Designing a Minibinder for an XAC2610-Related Protein

The target is an XAC2610-related protein from Longimicrobium sp., possibly a single domain of it.

Target sequence: MMLGLCALAACSRAEQAPADAAGAAADGSASAQTPSTAADTATVRHGGTGVMIRIHPAFPPHVATLYETQPGVVDSIVIWADEHPVQTLRPRENHVPPEMGAERLSTIDLDFDGYADLALLNMHAMANSSSEYWRFDPGTRRFIPAGEFQTLTPDSARREHTHYNRGGHGGRLWTASRWRWADSTLVAVAEEEQDALGDGDRYVHIVRELRDGKMVETRRDTLEGADLRSSASWDEP

Starting binder sequence: MSEEDLEGYILVPQVTEDEKTGEERLALVFVNEETKEIKVKMKDKKRAEQAVKLLKENYKDLKEEEYEII

This is the structural model for those sequences.
């Protein structure tokens, strides 16, 4: 009832800080606790939604079980190695359509190290989405929180990830971003957008690139008609 | 068993408990939605039986008394 209003406001802030999500990954002090059987024992619950996870070919398959506080809202994920619970993940506030089952959790290789990482989908209005990520640490065999970002698509050839947000006008409004894993988090390395210029038939096209730790505008064009772009420059000529 | 042999099955995991110690272990229960056939991946046979019992408590349309341990 009233909870949906607060969740929508929180989702909008996640989209405002794609470059600042690195700060959330720096809060690793909570995950640095000395492991012990009692302290690291996952909280086991019945009923969850099951997802098979293939972290690496050298490992047996893992299973994630997703538990909801209400339909479409995941409050915990238990990771099972073989038959044993090994970790409980605590997602931030999230929401997906209640009929979405196992599809809300997926794998991605964030840092292209060959070990699968986790993505939990968070759907926003107007078909926008973000995902919360956890990086698998091969040394500890644990998933480490990596923050929430716009939902990413891997580009293995560049060892980067992309996101598109399409904003209407028959495909003439859009933004795109490219992300790279840097040490312990994702960093935006490029942005591109096409946006309306106030009065109808003209659009601005802007490219920004990461230079010396800052996103700087490297290109700006005014486009119209046949010159309008339907996608980012890295996808088309 | 290969994942191709599980085509058409959905995963319905069941948490099992040791009767004496309460130790919890996950049983992987696969159900074919069309045929209602059940396959269970669980090392302990008693836990496999428990997992199928738990599954049937939640899925009343499952009449199959037998299941395959894989």
């Amino acid at each position: 009832m009233m909870l949906g209003l607060c969740a929508l406001a929180a989702c909008s802030r996640a989209e405002q800080a794609p470059a600042d999500a690195a700060g959330a990954a720096a809060d690793g002090s909570a995950s640095a606790q000395t492991p012990s059987t009692a302290a690291d024992t996952a909280t086991v619950r019945h009923g969850g939604t099951g997802v098979m996870i293939r972290i690496h070919p050298a490992f047996p398959p893992h299973v994630a079980t997703l538990y909801e506080t209400q339909p479409g809202v995941v409050d915990s994920i238990v990771i099972w190695a073989d038959e044993h619970p090994v970790q409980t993940l605590r997602p931030r506030e999230n929401h997906v359509p209640p009929e979405m089952g196992a599809e809300r959790l997926s794998t991605i290789d964030l840092d292209f190290d060959g070990y699968a990482d986790l993505a939990l989908l968070n759907m926003h209005a107007m078909a926008n989405s973000s995902s919360e990520y956890w990086r698998f640490d091969p040394g500890t065999r644990r998933f480490i929180p990596a923050g929430e970002f716009q939902t990413l698509t891997p580009d293995s050839a560049r060892r980067e990830h992309t996101h598109y947000n399409r904003g209407g006008h028959g495909g003439r409004l859009w933004t795109a971003s490219r992300w790279r894993w840097a040490d312990s988090t994702l960093v935006a390395v490029a942005e591109e957008e096409q946006d309306a210029l106030g009065d109808g038939d003209r659009y601005v096209h802007i490219v920004r690139e990461l230079r010396d730790g800052k996103m700087v505008e490297t290109r700006r064009d005014t486009l119209e008609g046949a010159d309008l772009r339907s996608s980012a420059s890295w996808d088309e000529p | 068993m290969s994942e191709e042999d599980l085509e058409g099955y959905i995963l319905v995991p069941q948490v099992t408990e040791d009767e004496k110690t309460g130790e919890e272990r996950l049983a992987l229960v696969f159900v074919n939605e069309e045929t209602k056939e059940i396959k269970v991946k669980m090392k302990d046979k008693k836990r496999a039986e428990q997992a199928v019992k738990l599954l049937k408590e939640n899925y009343k349309d499952l009449k199959e008394e037998e299941y395959e341990i894989i």

All structures and binding outcomes here are computed predictions, not measurements.

1. Problem: Binder Glu23, on strand 2, has no lasting contact with the target. Would the Glu23→Gln variant outcompete the starting design? Solution: No, it is predicted to lose badly, with no reliable binding pose. The mutation removes a negative charge, but the contacts do not explain the loss. The starting design remains the current lead.

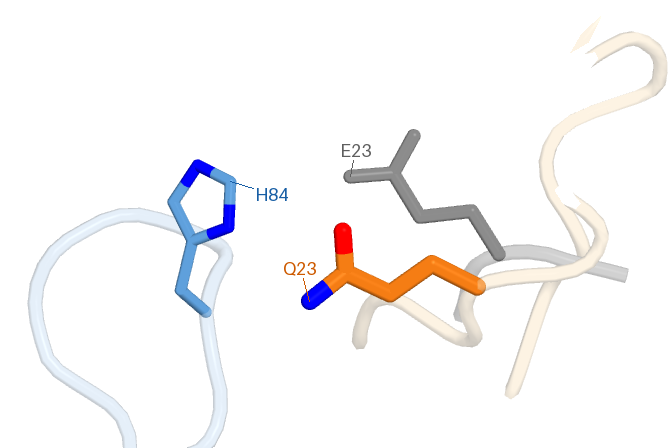
Glu23→Gln near target His84, with the old side chain gray, the new one orange and the target's residues blue. Dashes in these pictures mark polar contacts in a single prediction; the text counts only contacts that most of the models share.

2. Problem: Binder Leu28, on strand 2, rests against target Met52 and Val63, while binder Met42, in a loop, meets target Glu83. Verdict on Leu28→Tyr/Met42→His? Solution: Strongly detrimental in the prediction, and no convincing complex emerges. A larger, more polar tyrosine may fit the hydrophobic patch poorly, though either mutation could be responsible.

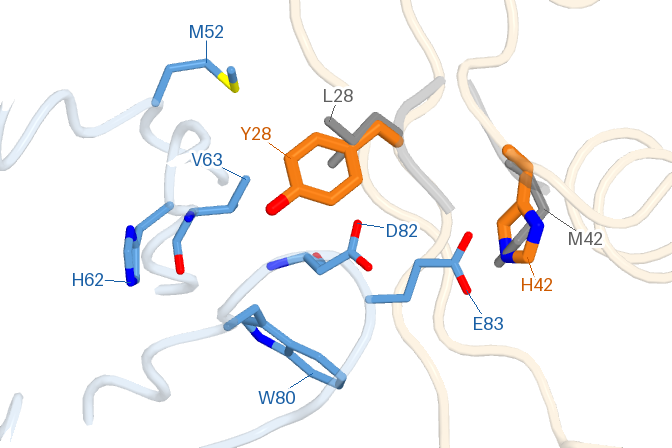
Leu28→Tyr/Met42→His with target Met52, Val63, Trp80 and Glu83.

3. Problem: Binder Arg25, on strand 2, lies against target Glu83 and His84 and hydrogen-bonds to the latter. Binder Met42 also touches that glutamate. Does Arg25→Tyr/Met42→Ile make binding tighter, looser or the same? Solution: Much looser, as modelled, with the binder's placement uncertain. Both long, flexible side chains give way to stiffer ones that may adapt less well to the target, but their effects cannot be separated.

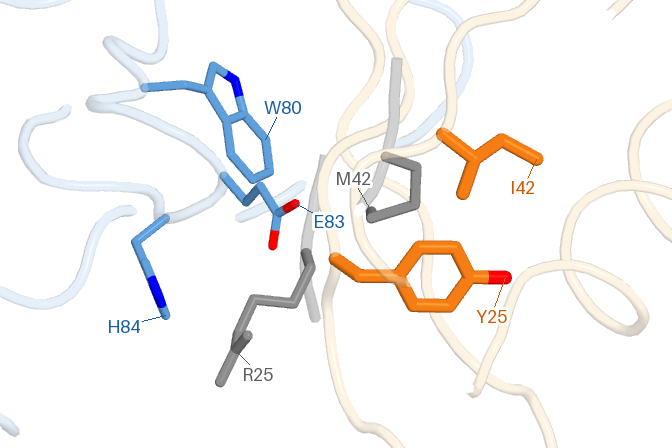
Arg25→Tyr/Met42→Ile with target Trp80, Glu83 and His84.

4. Problem: Binder Met42 still leans on target Glu83. Would Met42→Asn alone outcompete the current lead? Solution: Yes, it is predicted to, and it becomes the current lead. Asn42 only grazes target Glu83, and the pose shifts. Binder Leu26 now presses against that glutamate, and binder Arg47 forms a salt bridge with it. Binder Arg25 loses its contact there and its hydrogen bond to target His84, while binder Lys43 loses its salt bridge to target Asp82. The gain may come from this rearrangement more than from the asparagine's own contact.

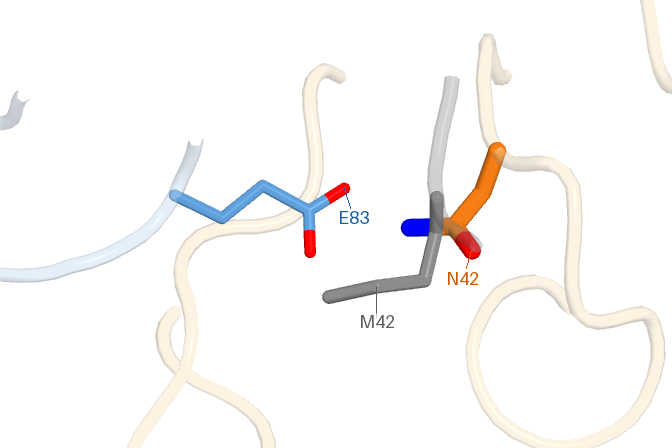
Met42→Asn with target Glu83.

5. Problem: Binder Gln14, on strand 1, makes no consistent target contact. Verdict on Gln14→Leu? Solution: Detrimental, by prediction, so the current lead stands. Leu14 nestles against target Val44 and His46, but the binder adopts a different pose. The new contact looks chemically reasonable and does not itself explain the loss.

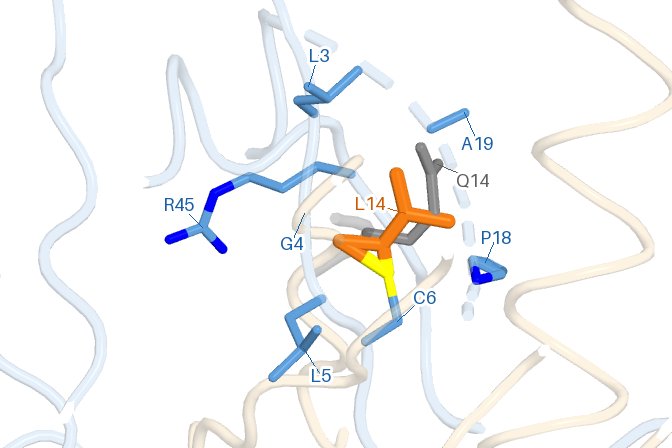
Gln14→Leu with target Leu3, Leu5, Pro18 and Arg45.

6. Problem: In the current lead, Gln14 has no steady partner and Asn42 just brushes target Glu83. Is binding tighter, looser or the same with Gln14→Leu/Asn42→Met? Solution: Tighter, as computed, and this variant becomes the current lead. Leu14 contacts target Val44 and His46, while Met42 only skims target Glu83. The pose shifts and binder Arg47 loses its salt bridge, but binder Pro13 and Val15 gain backbone hydrogen bonds to target Gly47 and Arg45, respectively. Leucine's hydrophobic contact may help seat strand 1 along the target strand. Context matters, since methionine is favored at position 42 with Leu14, and asparagine with Gln14. The faint contacts at 42 leave that dependence unexplained.

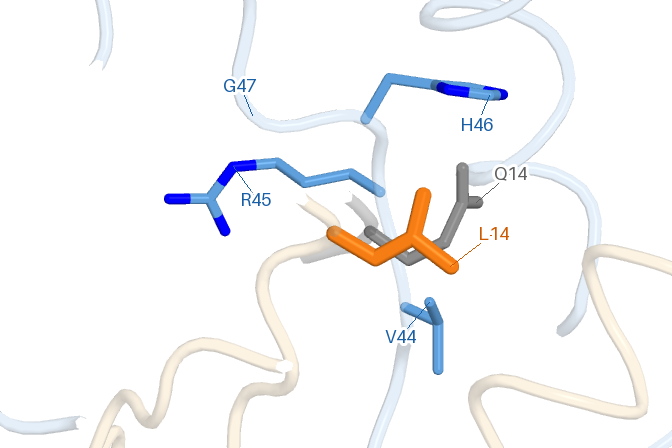
Gln14→Leu with target Val44, Arg45, His46 and Gly47.

7. Problem: Binder Glu24, on strand 2, forms a salt bridge with target Arg45 and touches target Trp80. Binder Lys43, in a loop, pairs with target Asp82 and lies against target Glu83, with a backbone hydrogen bond to it. Would Glu24→Gln/Lys43→Ile outcompete the current lead? Solution: No, it is expected to fall far behind, and no trustworthy pose is found. Each mutation removes a charge that complements the target, a likely cost, although neither is tested alone.

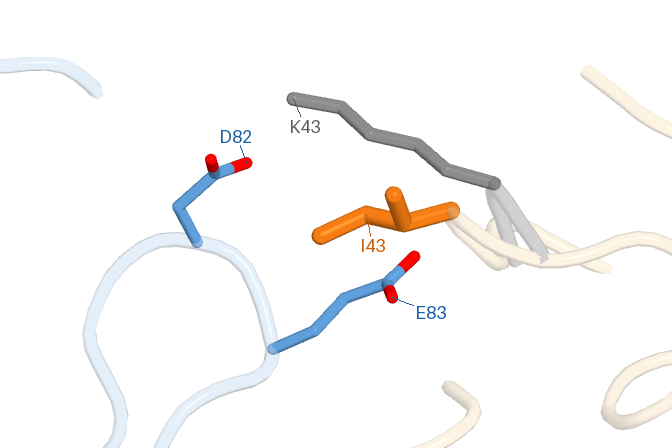
Lys43→Ile with target Asp82 and Glu83.

8. Problem: Binder Pro13, on strand 1, sits against target Gly47, Gly48, Gly50 and Thr65. Binder Leu54, on helix 1, covers target Val44 and Arg45. Verdict on Pro13→Ser/Leu54→Lys? Solution: Severely detrimental, as modelled, leaving the complex poorly defined. Serine may loosen a backbone that proline restrains, and lysine would bring positive charge near target Arg45. Either could account for the result.

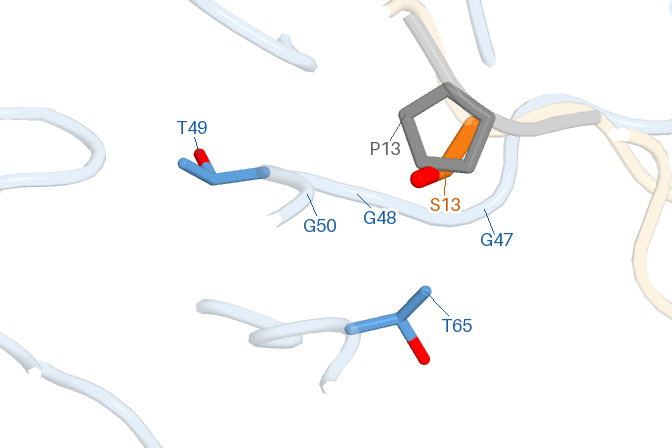
Pro13→Ser with target Gly47, Gly48, Gly50 and Thr65.

9. Problem: Binder Val15, on strand 1, touches target Arg45 and Trp80 and shares a backbone hydrogen bond with the arginine. Binder Lys36, on strand 3, has no regular target contact. Tighter, looser or the same with Val15→Asp/Lys36→Leu? Solution: Far looser is the prediction, with no dependable pose. Aspartate suits strands poorly and is costly to bury beside tryptophan, making it the likelier culprit, though Leu36 may contribute.

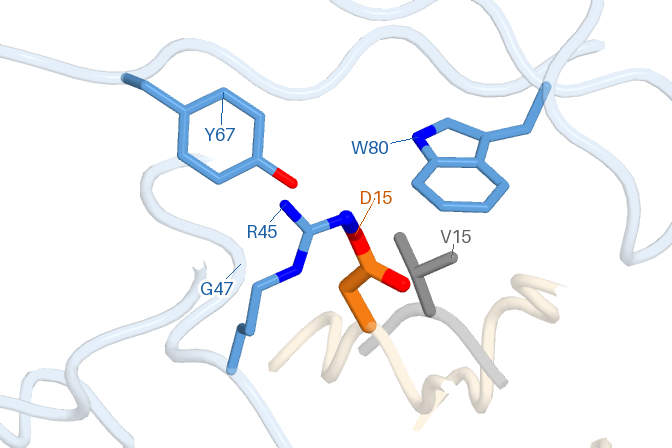
Val15→Asp with target Arg45, Gly47, Tyr67 and Trp80.

10. Problem: Binder Leu14 contacts target Val44 and His46, and binder Arg25 lies along target Glu83 and His84. Would Leu14→Met/Arg25→His outcompete the current lead? Solution: No, a heavy loss is predicted, and the binder cannot be placed with confidence. Methionine is more flexible than leucine, and histidine lacks arginine's reach and steady charge. Both variants that replace Arg25 fare badly, which suggests it matters, but each carries another mutation.

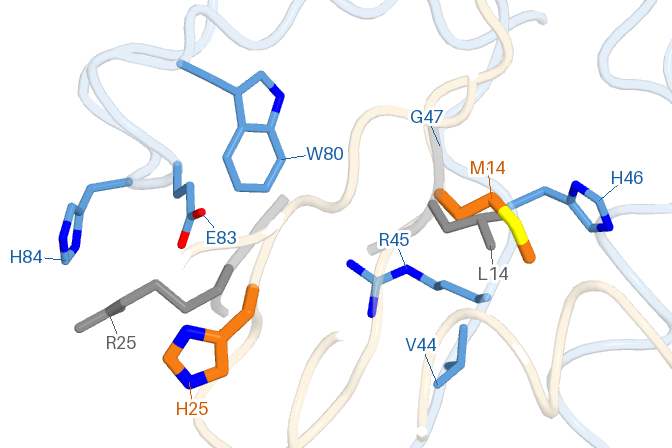
Leu14→Met/Arg25→His with target Val44, His46, Glu83 and His84.

11. Problem: Binder Asp18, on strand 1, scarcely reaches target Ala42, and binder Val31, on strand 2, has no persistent target contact. Verdict on Asp18→Glu/Val31→Gly? Solution: Highly detrimental in the computation, with no clear binding arrangement. The contacts offer little explanation. Glycine within a strand may destabilize the binder's own fold, but the pairing prevents firm blame.

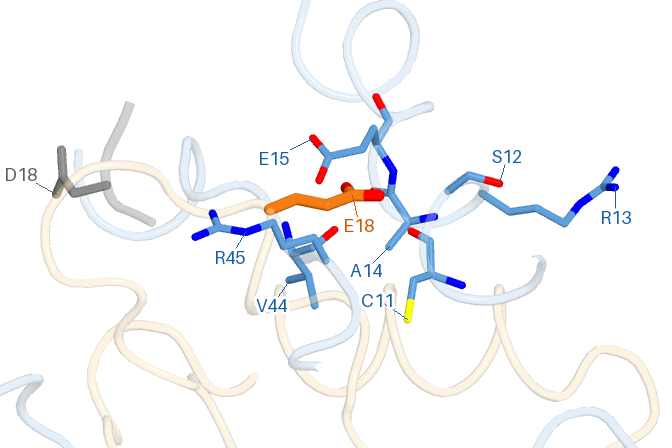
Asp18→Glu with target Ser12, Arg13, Val44 and Arg45.

12. Problem: Binder Thr16, on strand 1, touches target Val44, while binder Ile38, on strand 3, has no stable target partner. Does Thr16→Ile/Ile38→Leu bind more tightly, more loosely or the same? Solution: About the same, by prediction, so neither mutation is kept. Ile16 retains the valine contact, Leu38 stays uninvolved, and binder Gln50 gains a hydrogen bond to the backbone of target Ala39. Threonine and isoleucine both branch near the backbone and probably serve the strand similarly.

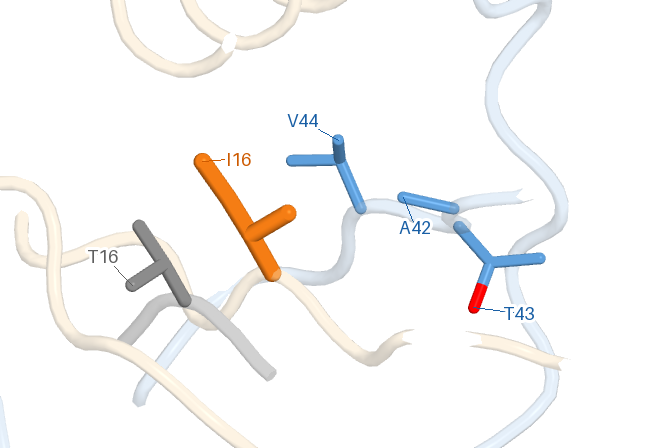
Thr16→Ile with target Ala42, Thr43 and Val44.

13. Problem: Binder Val12, on strand 1, grazes target His46, and binder Tyr59, in a loop, rests on target Leu3. Would Val12→Ile/Tyr59→Lys outcompete the current lead? Solution: Yes, it is expected to, and it takes over as the current lead. Neither new side chain steadily contacts the target. The pose shifts, binder Met42 settles against target Glu83, and binder Gln50 hydrogen-bonds to the backbone of target Ala42. The benefit appears indirect and cannot be assigned to either mutation.

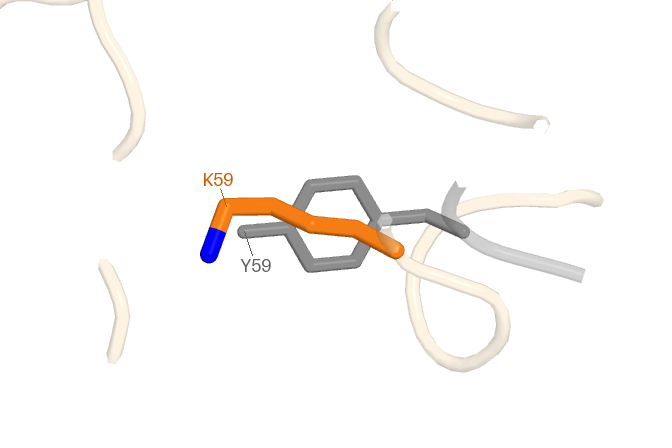
Tyr59→Lys, with no target residue near enough to be drawn.

14. Problem: Binder Pro13 now fits against target Gly47, Gly50 and Thr65, keeping its backbone hydrogen bond to the first. Verdict on Pro13→Gly? Solution: Sharply detrimental, as predicted, with no credible pose. This single mutation isolates position 13. Losing the ring probably sacrifices both a close fit and backbone rigidity.

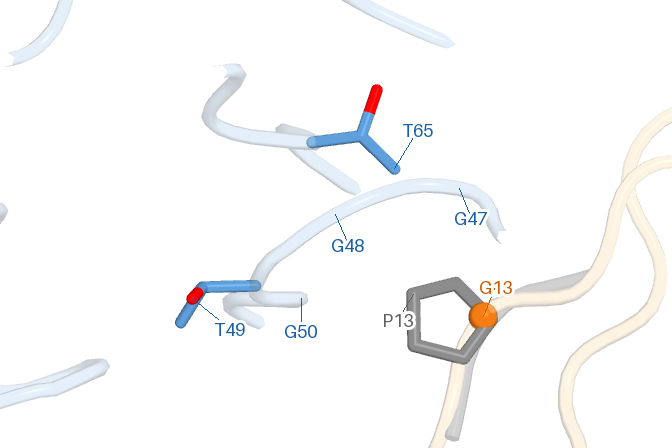
Pro13→Gly with target Gly47, Gly48, Gly50 and Thr65.

15. Problem: Binder Pro13 again starts against target Gly47, Gly50 and Thr65. Tighter, looser or the same with Pro13→Ile? Solution: Much looser, in the prediction, and the placement is uncertain. Hydrophobic bulk is apparently no substitute. Alongside the serine and glycine variants, this suggests that the target's glycine-rich turn suits proline's compact, constrained shape.

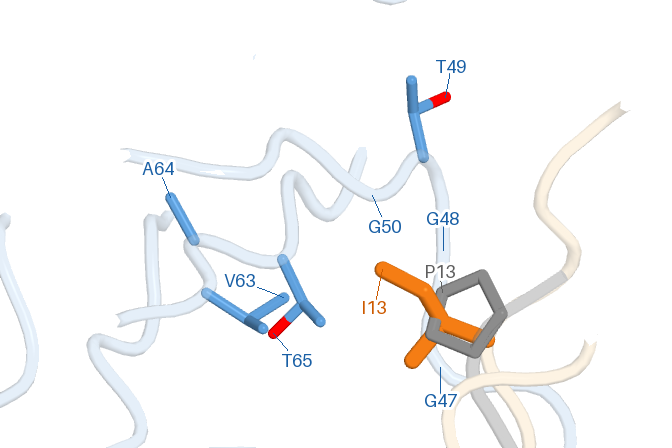
Pro13→Ile with target Gly47, Gly50, Val63 and Thr65.

The best design overall is variant 13, which carries Val12→Ile/Gln14→Leu/Tyr59→Lys relative to the start. It is predicted to bind far better than the starting design, and its interface is modelled with confidence.

Final binder sequence: MSEEDLEGYILIPLVTEDEKTGEERLALVFVNEETKEIKVKMKDKKRAEQAVKLLKENKKDLKEEEYEII

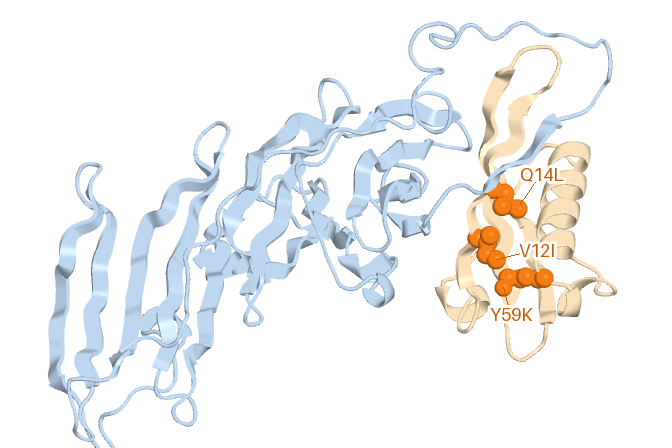
The final complex, with the target pale blue, the binder pale orange and the side chains of Val12→Ile/Gln14→Leu/Tyr59→Lys as orange spheres.

What, then, does this target want? The predictions favor a binder strand running along the target's, with backbone hydrogen bonds from binder Pro13, Val15, Glu17 and the adjoining loop's Glu19 to target Gly47, Arg45, Thr43 and Thr41, respectively. Proline at binder position 13 has the most direct support. Leucine at 14 is favored when accompanied by Met42, and Ile12 and Lys59 help as a pair.

Nonpolar side chains line the modelled interface. Binder Leu14 and Leu54 meet target Val44, binder Val15 and Leu26 meet target Trp80, and binder Leu11 and Leu28 meet target Met52. Complementary charges surround them: binder Glu17 and Glu24 pair with target Arg45, while binder Arg25, Lys43 and Lys46 pair with target Glu83, Asp82 and Asp40, respectively.

The predictions argue against replacing binder Pro13. Less certainly, because these mutations come in pairs, they disfavor charge at binder positions 15 and 54, a bulky polar ring at 28, glycine at 31, and loss of the charges at 24, 25 and 43.